# Mutations in an antibody Fv modelled against a DUF6514 family protein

The target was a DUF6514 family protein from Clostridium.

Target sequence: MLVVESLKRNFYDENSQKEYFYRLTVKNYEDEDFYGIEIERHDFEKNNLVNIEREYMDYVETDRTKALELLEMVWENQVSPIHLIDILGAYSDNTIERYSLNKELFCV

Starting Fv, numbered sequentially along each chain: VH: EVQLQESGPGLAKPSQTLSLTCSVTGSSVDSFKWNWIRKFPGNKLEYMGYIDHDGSTDYNPSLKSQISITRDTSKNHYYLQLNSVTTEDTATYYCARASLAYRNLEVWGTGTTVTVSS VL: DIVLTQSPASLPVSLGQRATISCRASKSLSDEGNNWLHWYQQKPGQPPKPLIYLADRLESGVPARFSGSGSGTDFTLNIHPVEEEDAATYYCQHSVSDPWTFGGGTKLEIK

A model of the two together, with the target as the first chain:
Amino acid sequence: MLVVESLKRNFYDENSQKEYFYRLTVKNYEDEDFYGIEIERHDFEKNNLVNIEREYMDYVETDRTKALELLEMVWENQVSPIHLIDILGAYSDNTIERYSLNKELFCV
Amino acid sequence: EVQLQESGPGLAKPSQTLSLTCSVTGSSVDSFKWNWIRKFPGNKLEYMGYIDHDGSTDYNPSLKSQISITRDTSKNHYYLQLNSVTTEDTATYYCARASLAYRNLEVWGTGTTVTVSS
Amino acid sequence: DIVLTQSPASLPVSLGQRATISCRASKSLSDEGNNWLHWYQQKPGQPPKPLIYLADRLESGVPARFSGSGSGTDFTLNIHPVEEEDAATYYCQHSVSDPWTFGGGTKLEIK
Repeated sequence: MLVVESLKRNFYDENSQKEYFYRLTVKNYEDEDFYGIEIERHDFEKNNLVNIEREYMDYVETDRTKALELLEMVWENQVSPIHLIDILGAYSDNTIERYSLNKELFCV
Repeated sequence: EVQLQESGPGLAKPSQTLSLTCSVTGSSVDSFKWNWIRKFPGNKLEYMGYIDHDGSTDYNPSLKSQISITRDTSKNHYYLQLNSVTTEDTATYYCARASLAYRNLEVWGTGTTVTVSS
Repeated sequence: DIVLTQSPASLPVSLGQRATISCRASKSLSDEGNNWLHWYQQKPGQPPKPLIYLADRLESGVPARFSGSGSGTDFTLNIHPVEEEDAATYYCQHSVSDPWTFGGGTKLEIK
């Protein structure tokens, strides 16, 4: 699994700071590239790290451009790791289903 | 709002190293790809290269022996160096951020003109 | 290197008419289901301004009188109706492979 793109976003309020890391990953499976998205958030209080949230969704897309659109979308909207599966779960399900159907079609 | 601003010496002598700075606000240089482009007196544009989010670089092969692109993430700046310049390096230099998904140059600096003459 | 040939080099046009600018590539710019061709507008003393990306997608804030079309090796920028503020030099640029290159430019002049 290889990180191929990374975006960063900071959020501040009076007593807290959050750093968000949005990563696009790629892995090869049966000669196909599959993209995943990782979101990591570091929570600081008075400059002290107090919490890390991290979530990863595999098999989100096979098209690099569409995967990058999704990465930028989660970055632009400051999507939290705890919401990643809710937002992107259907993309992963559709990608897996589409890959399985394409393999069957190419066997004719 | 993302803003980029180039700065440089205005004048350089042949054989010297040209050093330019791009100052970035509204976006972090450790995200996206950060590019250099130049426009020659004849209105031709040349893509020079970029520095990526992880500090890796890719250069136009025609410039590979001369060019270096670096960054300072604490200042949110990135830099261009051209070694051994000639009068043919006289141009207006632009920094630009490329779109992540589409690879078009979506945000440009205002440009800085460098004249190379003895 | 992929060579982008723009035509015409200079294009005088009357207000309200249609301007058509061509960009021809020495190799296909189609890859991964996209046409990796972009258009920029540049006025004197200003940096290039993005107009169109991926051949036919209009940048945010660009008037609907600008449009792009084409695929593979042949691409067109259209401006209709031409307005006074459209006097500028227009460049195409590809990003299908390294190195990225620009076309030679088309200078649009209002008659």

None of these binders was made or assayed; all structures and effects on binding are computed predictions.

## 1. VH S31R and VH Y102F

Together, VH S31R and VH Y102F were predicted to destabilize the complex greatly relative to the starting Fv. VH S31 had touched target L7 and hydrogen-bonded to the K8 backbone, while VH Y102 had lain against target T65 and E69, hydrogen-bonding to the latter. Phenylalanine lacks the hydroxyl for that bond, but the mutant could not be placed reliably, and neither mutation could be singled out.

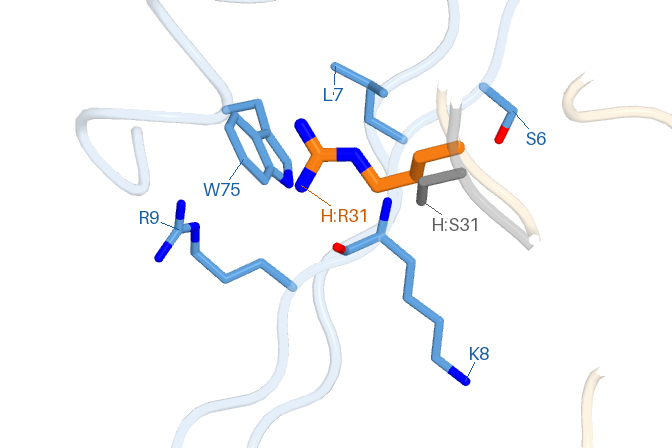
VH S31R overlaid on the earlier pose near target L7 and K8, with the old side chain gray, the new one orange and target residues blue. Dashes in these pictures mark polar contacts in a single prediction; the text follows the consensus of the predictions, so the two can differ.

## 2. VH Y102L

VH Y102L was predicted to destabilize the complex severely. No dependable binding mode emerged. Leucine probably replaced neither the ring's contact with target T65 and E69 nor the hydrogen bond to E69.

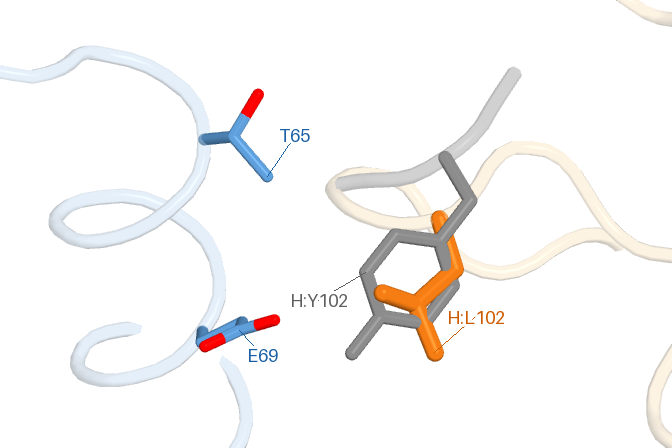
VH Y102L beside target T65 and E69.

## 3. VH L100Q

For VH L100Q, a large destabilization was predicted. The leucine had rested against target L7 and L68. The mutant's placement was uncertain, but a polar amide would plausibly suit this hydrophobic patch poorly.

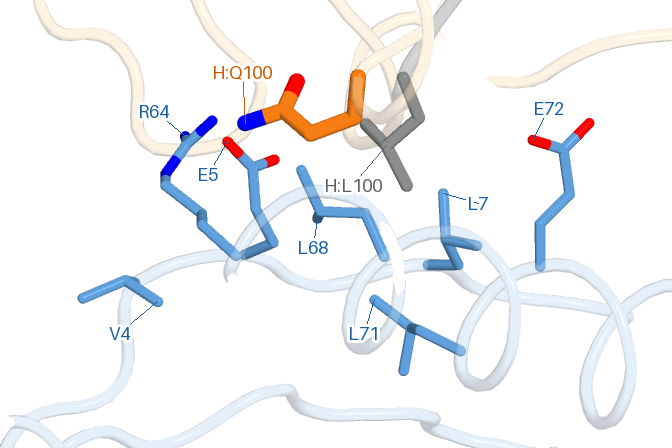
VH L100Q superimposed on the earlier pose, near target L7, L68 and L71.

## 4. VH S28E and VL N34Y

The pair VH S28E and VL N34Y was predicted to stabilize the complex, and this mutant became the current lead. VH S28 had made no lasting contact, whereas the glutamate reached target K8 and N10 and hydrogen-bonded to N10. VL Y34 exchanged the asparagine's hydrogen bond to target T65 for one to D63 and lay against both residues.

Elsewhere, VH S27 met target W75, VH F32 met target E72, and the VH L100 backbone hydrogen-bonded to that glutamate. VH D52 and VH H53 eased away from target E5. The longer side chains may have extended the interface, although their contributions were not separated.

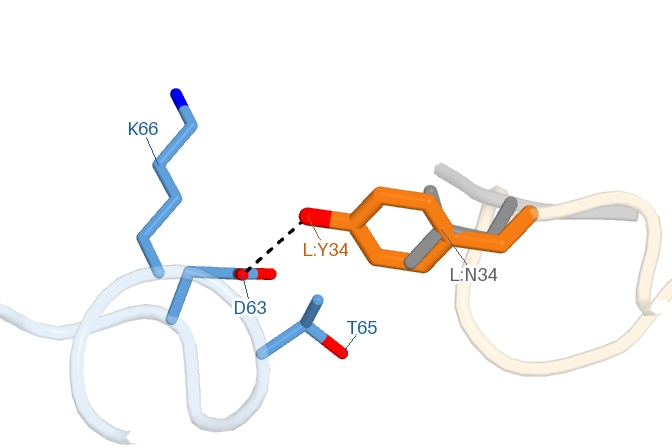
VL N34Y with target D63, T65 and K66.

## 5. VH S27Y and VL Y34P

Combining VH S27Y with VL Y34P was predicted to destabilize the complex relative to the current lead. VH Y27 still touched target W75, but VL P34 gave up the contacts with target D63 and T65. VH L100 also lost target E72, VH E28 lost target K8, and VH D52 again approached the like-charged target E5. Removal of the VL tyrosine was a plausible but unisolated cause.

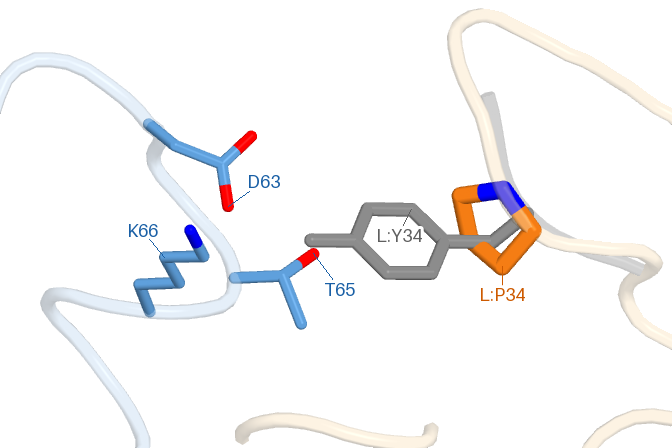
VL Y34P near target D63, T65 and K66.

## 6. VH S99R

VH S99R was predicted to leave stability essentially unchanged and was not retained. A salt bridge to target E72 replaced the serine's hydrogen bond to it, while the bridge between VL R57 and target E69 disappeared. Gain and loss may have cancelled.

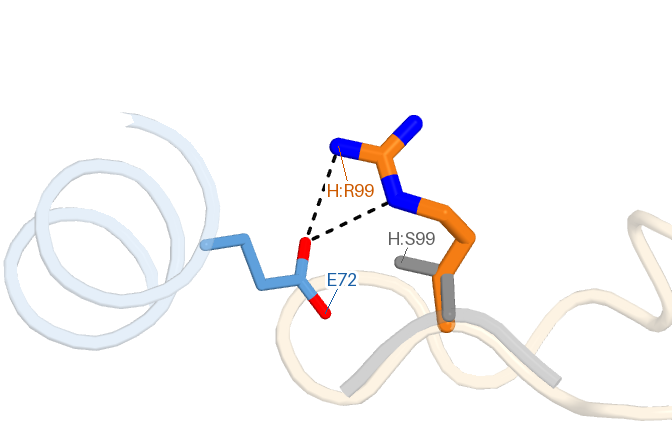
VH S99R beside target E72.

## 7. VH D30L and VH S99F

VH D30L with VH S99F was predicted to destabilize the complex strongly. VH D30 had formed a salt bridge with target K8, and VH S99 a hydrogen bond with target E72. Neither nonpolar replacement can make such bonds, which may explain why no convincing pose was found.

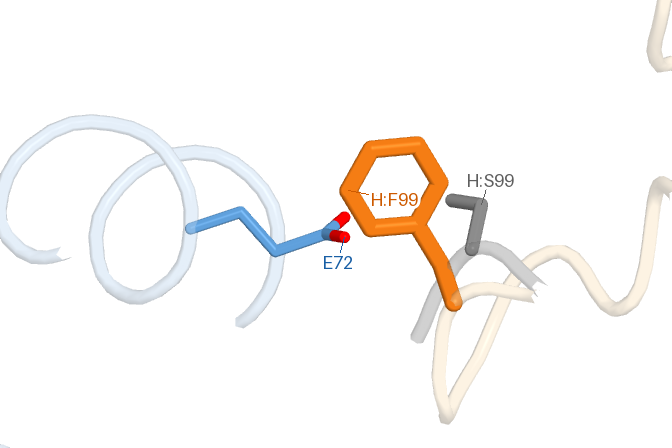
VH S99F overlaid on the earlier pose beside target E72.

## 8. VH F32T and VH L100R

Major destabilization was predicted for VH F32T plus VH L100R. Both original residues had contacted target L7 and E72, and the phenylalanine also W75. The new contacts could not be established, but shrinking one side chain and charging the other probably disrupted hydrophobic packing around target L7.

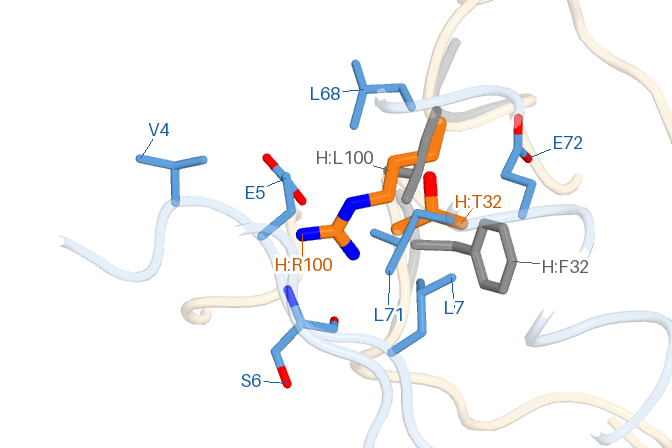
VH F32T and VH L100R superimposed on the earlier pose, near target L7, L68 and E72.

## 9. VH S31K

VH S31K was predicted to destabilize the complex greatly. The serine had sat against target L7, bonded to the K8 backbone; the mutant had no well-defined pose. A long, positive side chain may be hard to accommodate so near that backbone and the target lysine.

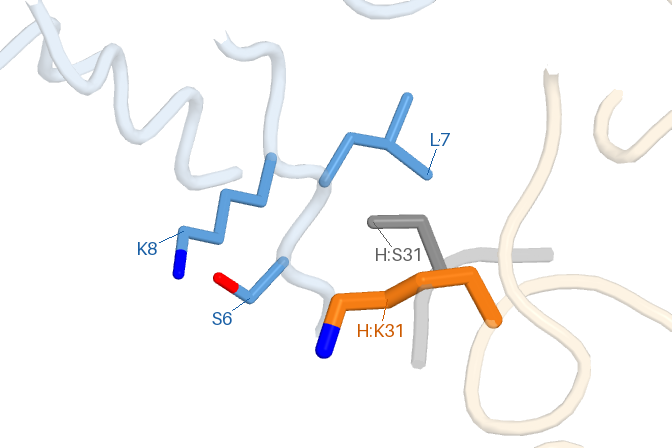
VH S31K with target S6, L7 and K8.

## 10. VH E28P

VH E28P was predicted to be highly destabilizing. The glutamate had contacted target K8 and hydrogen-bonded to N10, and the mutant could not be positioned with confidence. Proline offers no polar side chain and might also have distorted CDR-H1.

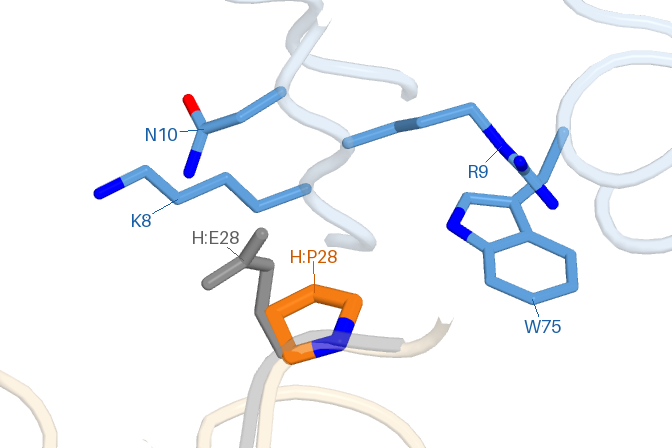
VH E28P overlaid on the earlier pose near target K8 and N10.

## 11. VH H53G and VL S95G

Jointly, VH H53G and VL S95G were predicted to stabilize the complex, and both entered the current lead. VH H53 had only grazed target E5, and neither VL S95 nor either glycine made persistent contact. VH L100 gained packing against target L68 and L71, while VH E28 lost target K8. Contacts at the mutated sites did not explain the gain, which may have come from loop rearrangement.

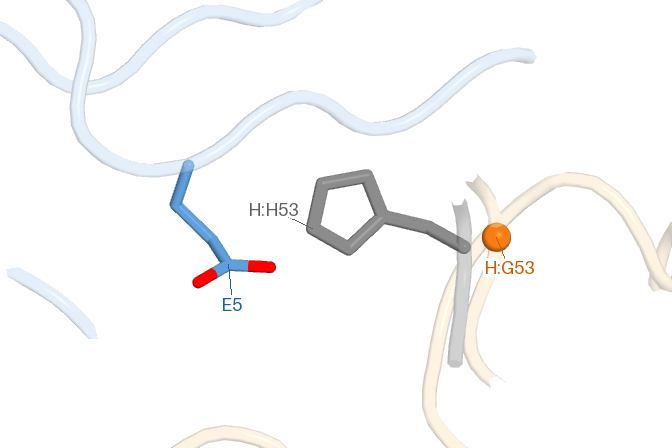
VH H53G near target E5.

## 12. VH F32Y and VH A101R

The combination of VH F32Y and VH A101R was predicted to destabilize the complex severely. VH F32 had rested on target L7 and W75, and VH A101 on target L68. No reliable pose remained. Either the added hydroxyl or the bulky, charged arginine could have disturbed these nonpolar contacts.

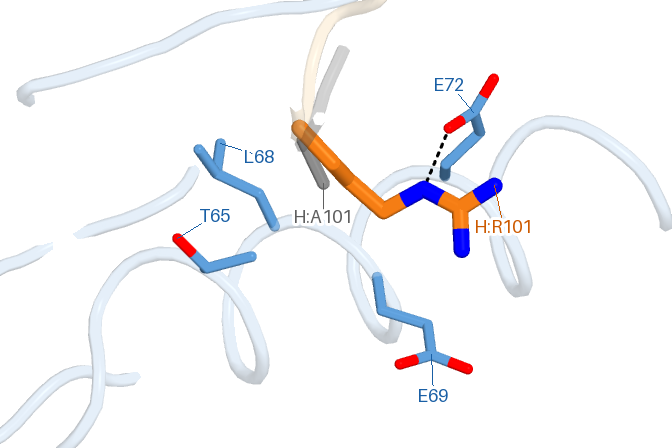
VH A101R with target T65, L68, E69 and E72.

## 13. VH S31N

VH S31N was predicted to stabilize the complex and was carried into the current lead. Asparagine kept the contact with target L7 and the hydrogen bond to the K8 backbone, and added packing against K8. VL E32 gained a salt bridge to target R64, although VH E28 lost its hydrogen bond to target N10. A modestly larger, neutral side chain apparently filled the site better.

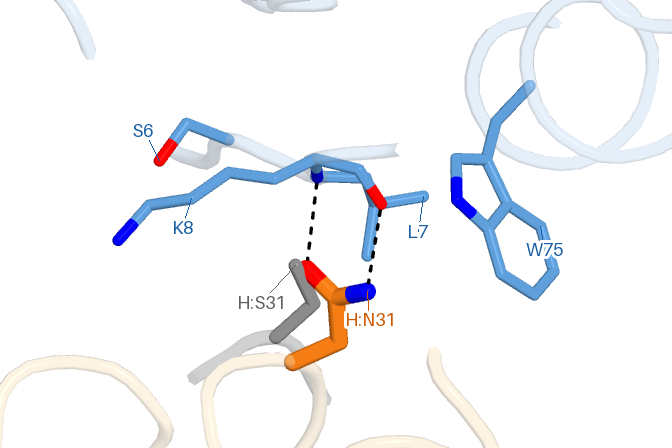
VH S31N with target S6, L7, K8 and W75.

## 14. VH N31R

A large destabilization was predicted for VH N31R. Arginine lay along target S6, L7 and K8, but hydrogen-bonded to the backbone of S6 instead of K8. VL E32 lost its bridge to target R64. These changes seemingly outweighed a new contact between VH A101 and target E69 and the separation of VH R103 from the like-charged target R64.

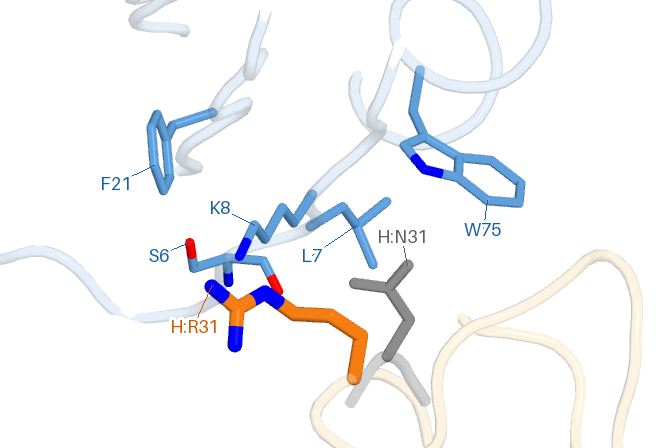
VH N31R alongside target S6, L7 and K8.

## 15. VH F32V and VL R57E

VH F32V together with VL R57E was predicted to destabilize the complex strongly. Valine still reached target W75 but not L7, which VH L100 also lost. The charge reversal removed the salt bridge to target E69, and that between VL E32 and target R64 disappeared too. New contacts, from VH R97 to target W75 and E76 and from VH E28 to the target N10 backbone, evidently did not compensate. Either mutation could have dominated.

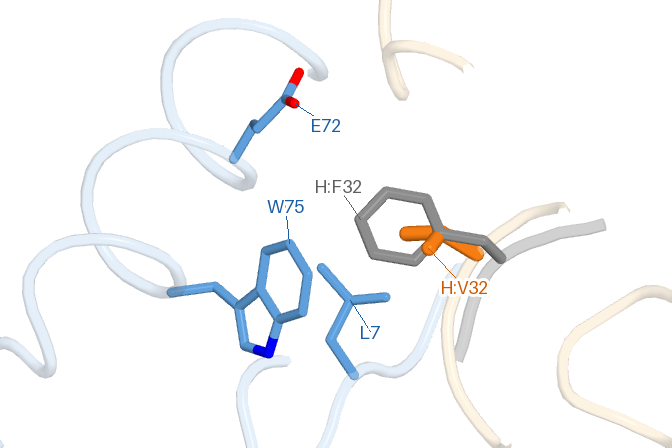
VH F32V with target L7, E72 and W75.

## 16. VH Y102L

Introduced into the current lead, VH Y102L was again predicted to destabilize the complex greatly. Leucine merely brushed target E69, losing the hydrogen bond and the contact with target T65, which VL W36 now touched. The bridge from VL E32 to target R64 also broke. With mutant 2, this suggested that the site needs more than hydrophobicity.

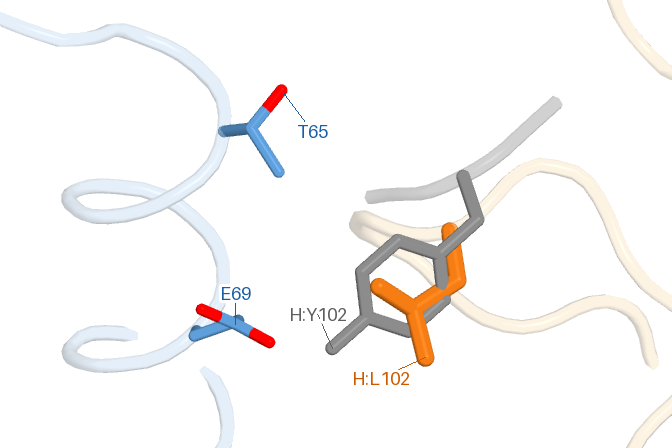
VH Y102L near target T65 and E69.

## 17. VH G53Y

VH G53Y was predicted to have little effect on stability, so glycine was kept. Unlike glycine, tyrosine contacted target E5 and S6. VH K33 gained a salt bridge to target E5, but VH D52 approached the same acid, perhaps offsetting the benefit. VH E106 also moved clear of target E72, without net gain.

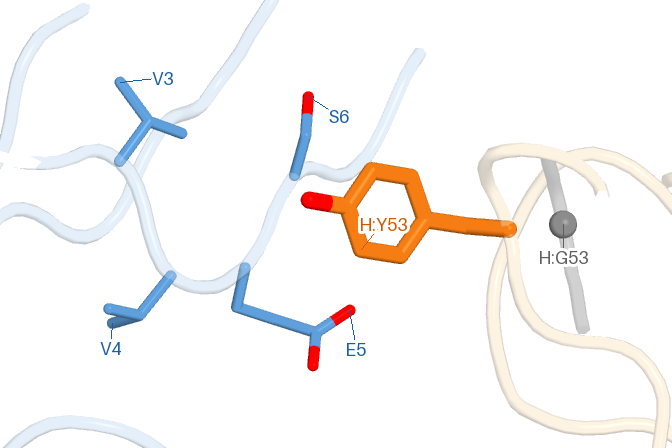
VH G53Y beside target V3, V4, E5 and S6.

## 18. VH L100G and VH Y102R

Pairing VH L100G with VH Y102R was predicted to destabilize the complex severely. The leucine had contacted target E5, L7, L68 and E72, and the tyrosine target T65 and E69. The mutant gave no trustworthy pose, probably because CDR-H3 had lost much of its packing surface.

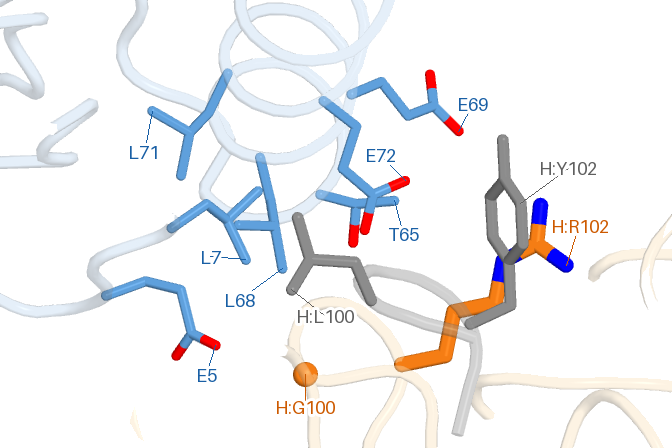
VH L100G and VH Y102R with target L7, T65, L68 and E69.

## Final design and interface preferences

The best design was mutant 13, carrying VH S28E, S31N and H53G and VL N34Y and S95G. Its complex was confidently modelled and predicted to be far more stable than the starting one.

Final Fv: VH: EVQLQESGPGLAKPSQTLSLTCSVTGSEVDNFKWNWIRKFPGNKLEYMGYIDGDGSTDYNPSLKSQISITRDTSKNHYYLQLNSVTTEDTATYYCARASLAYRNLEVWGTGTTVTVSS VL: DIVLTQSPASLPVSLGQRATISCRASKSLSDEGYNWLHWYQQKPGQPPKPLIYLADRLESGVPARFSGSGSGTDFTLNIHPVEEEDAATYYCQHGVSDPWTFGGGTKLEIK

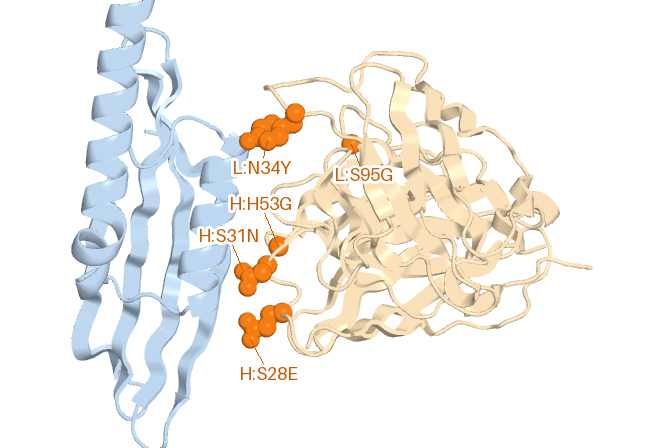
The whole final complex, with the target pale blue, the binder pale orange and side chains that differ from the start as orange spheres.

The predictions favored a nonpolar centre, with VH F32, L100 and A101 covering target L7, L68 and W75; of these, only VH L100 was mutated alone. Around it, they favored a compact, neutral residue at VH 31, preferably asparagine, bonded to the target K8 backbone, and tyrosine at VH 102 against target T65 and E69. Support for VL Y34 at target D63, VL R57 at target E69, VH E28 and the glycines came only from paired mutations.

VH 53 tolerated tyrosine and VH 99 arginine, neither with predicted benefit. The predictions argued against long, positive side chains at VH 31, polar ones at VH 100 and leucine at VH 102, and against proline at VH 28 or, less certainly, VL 34.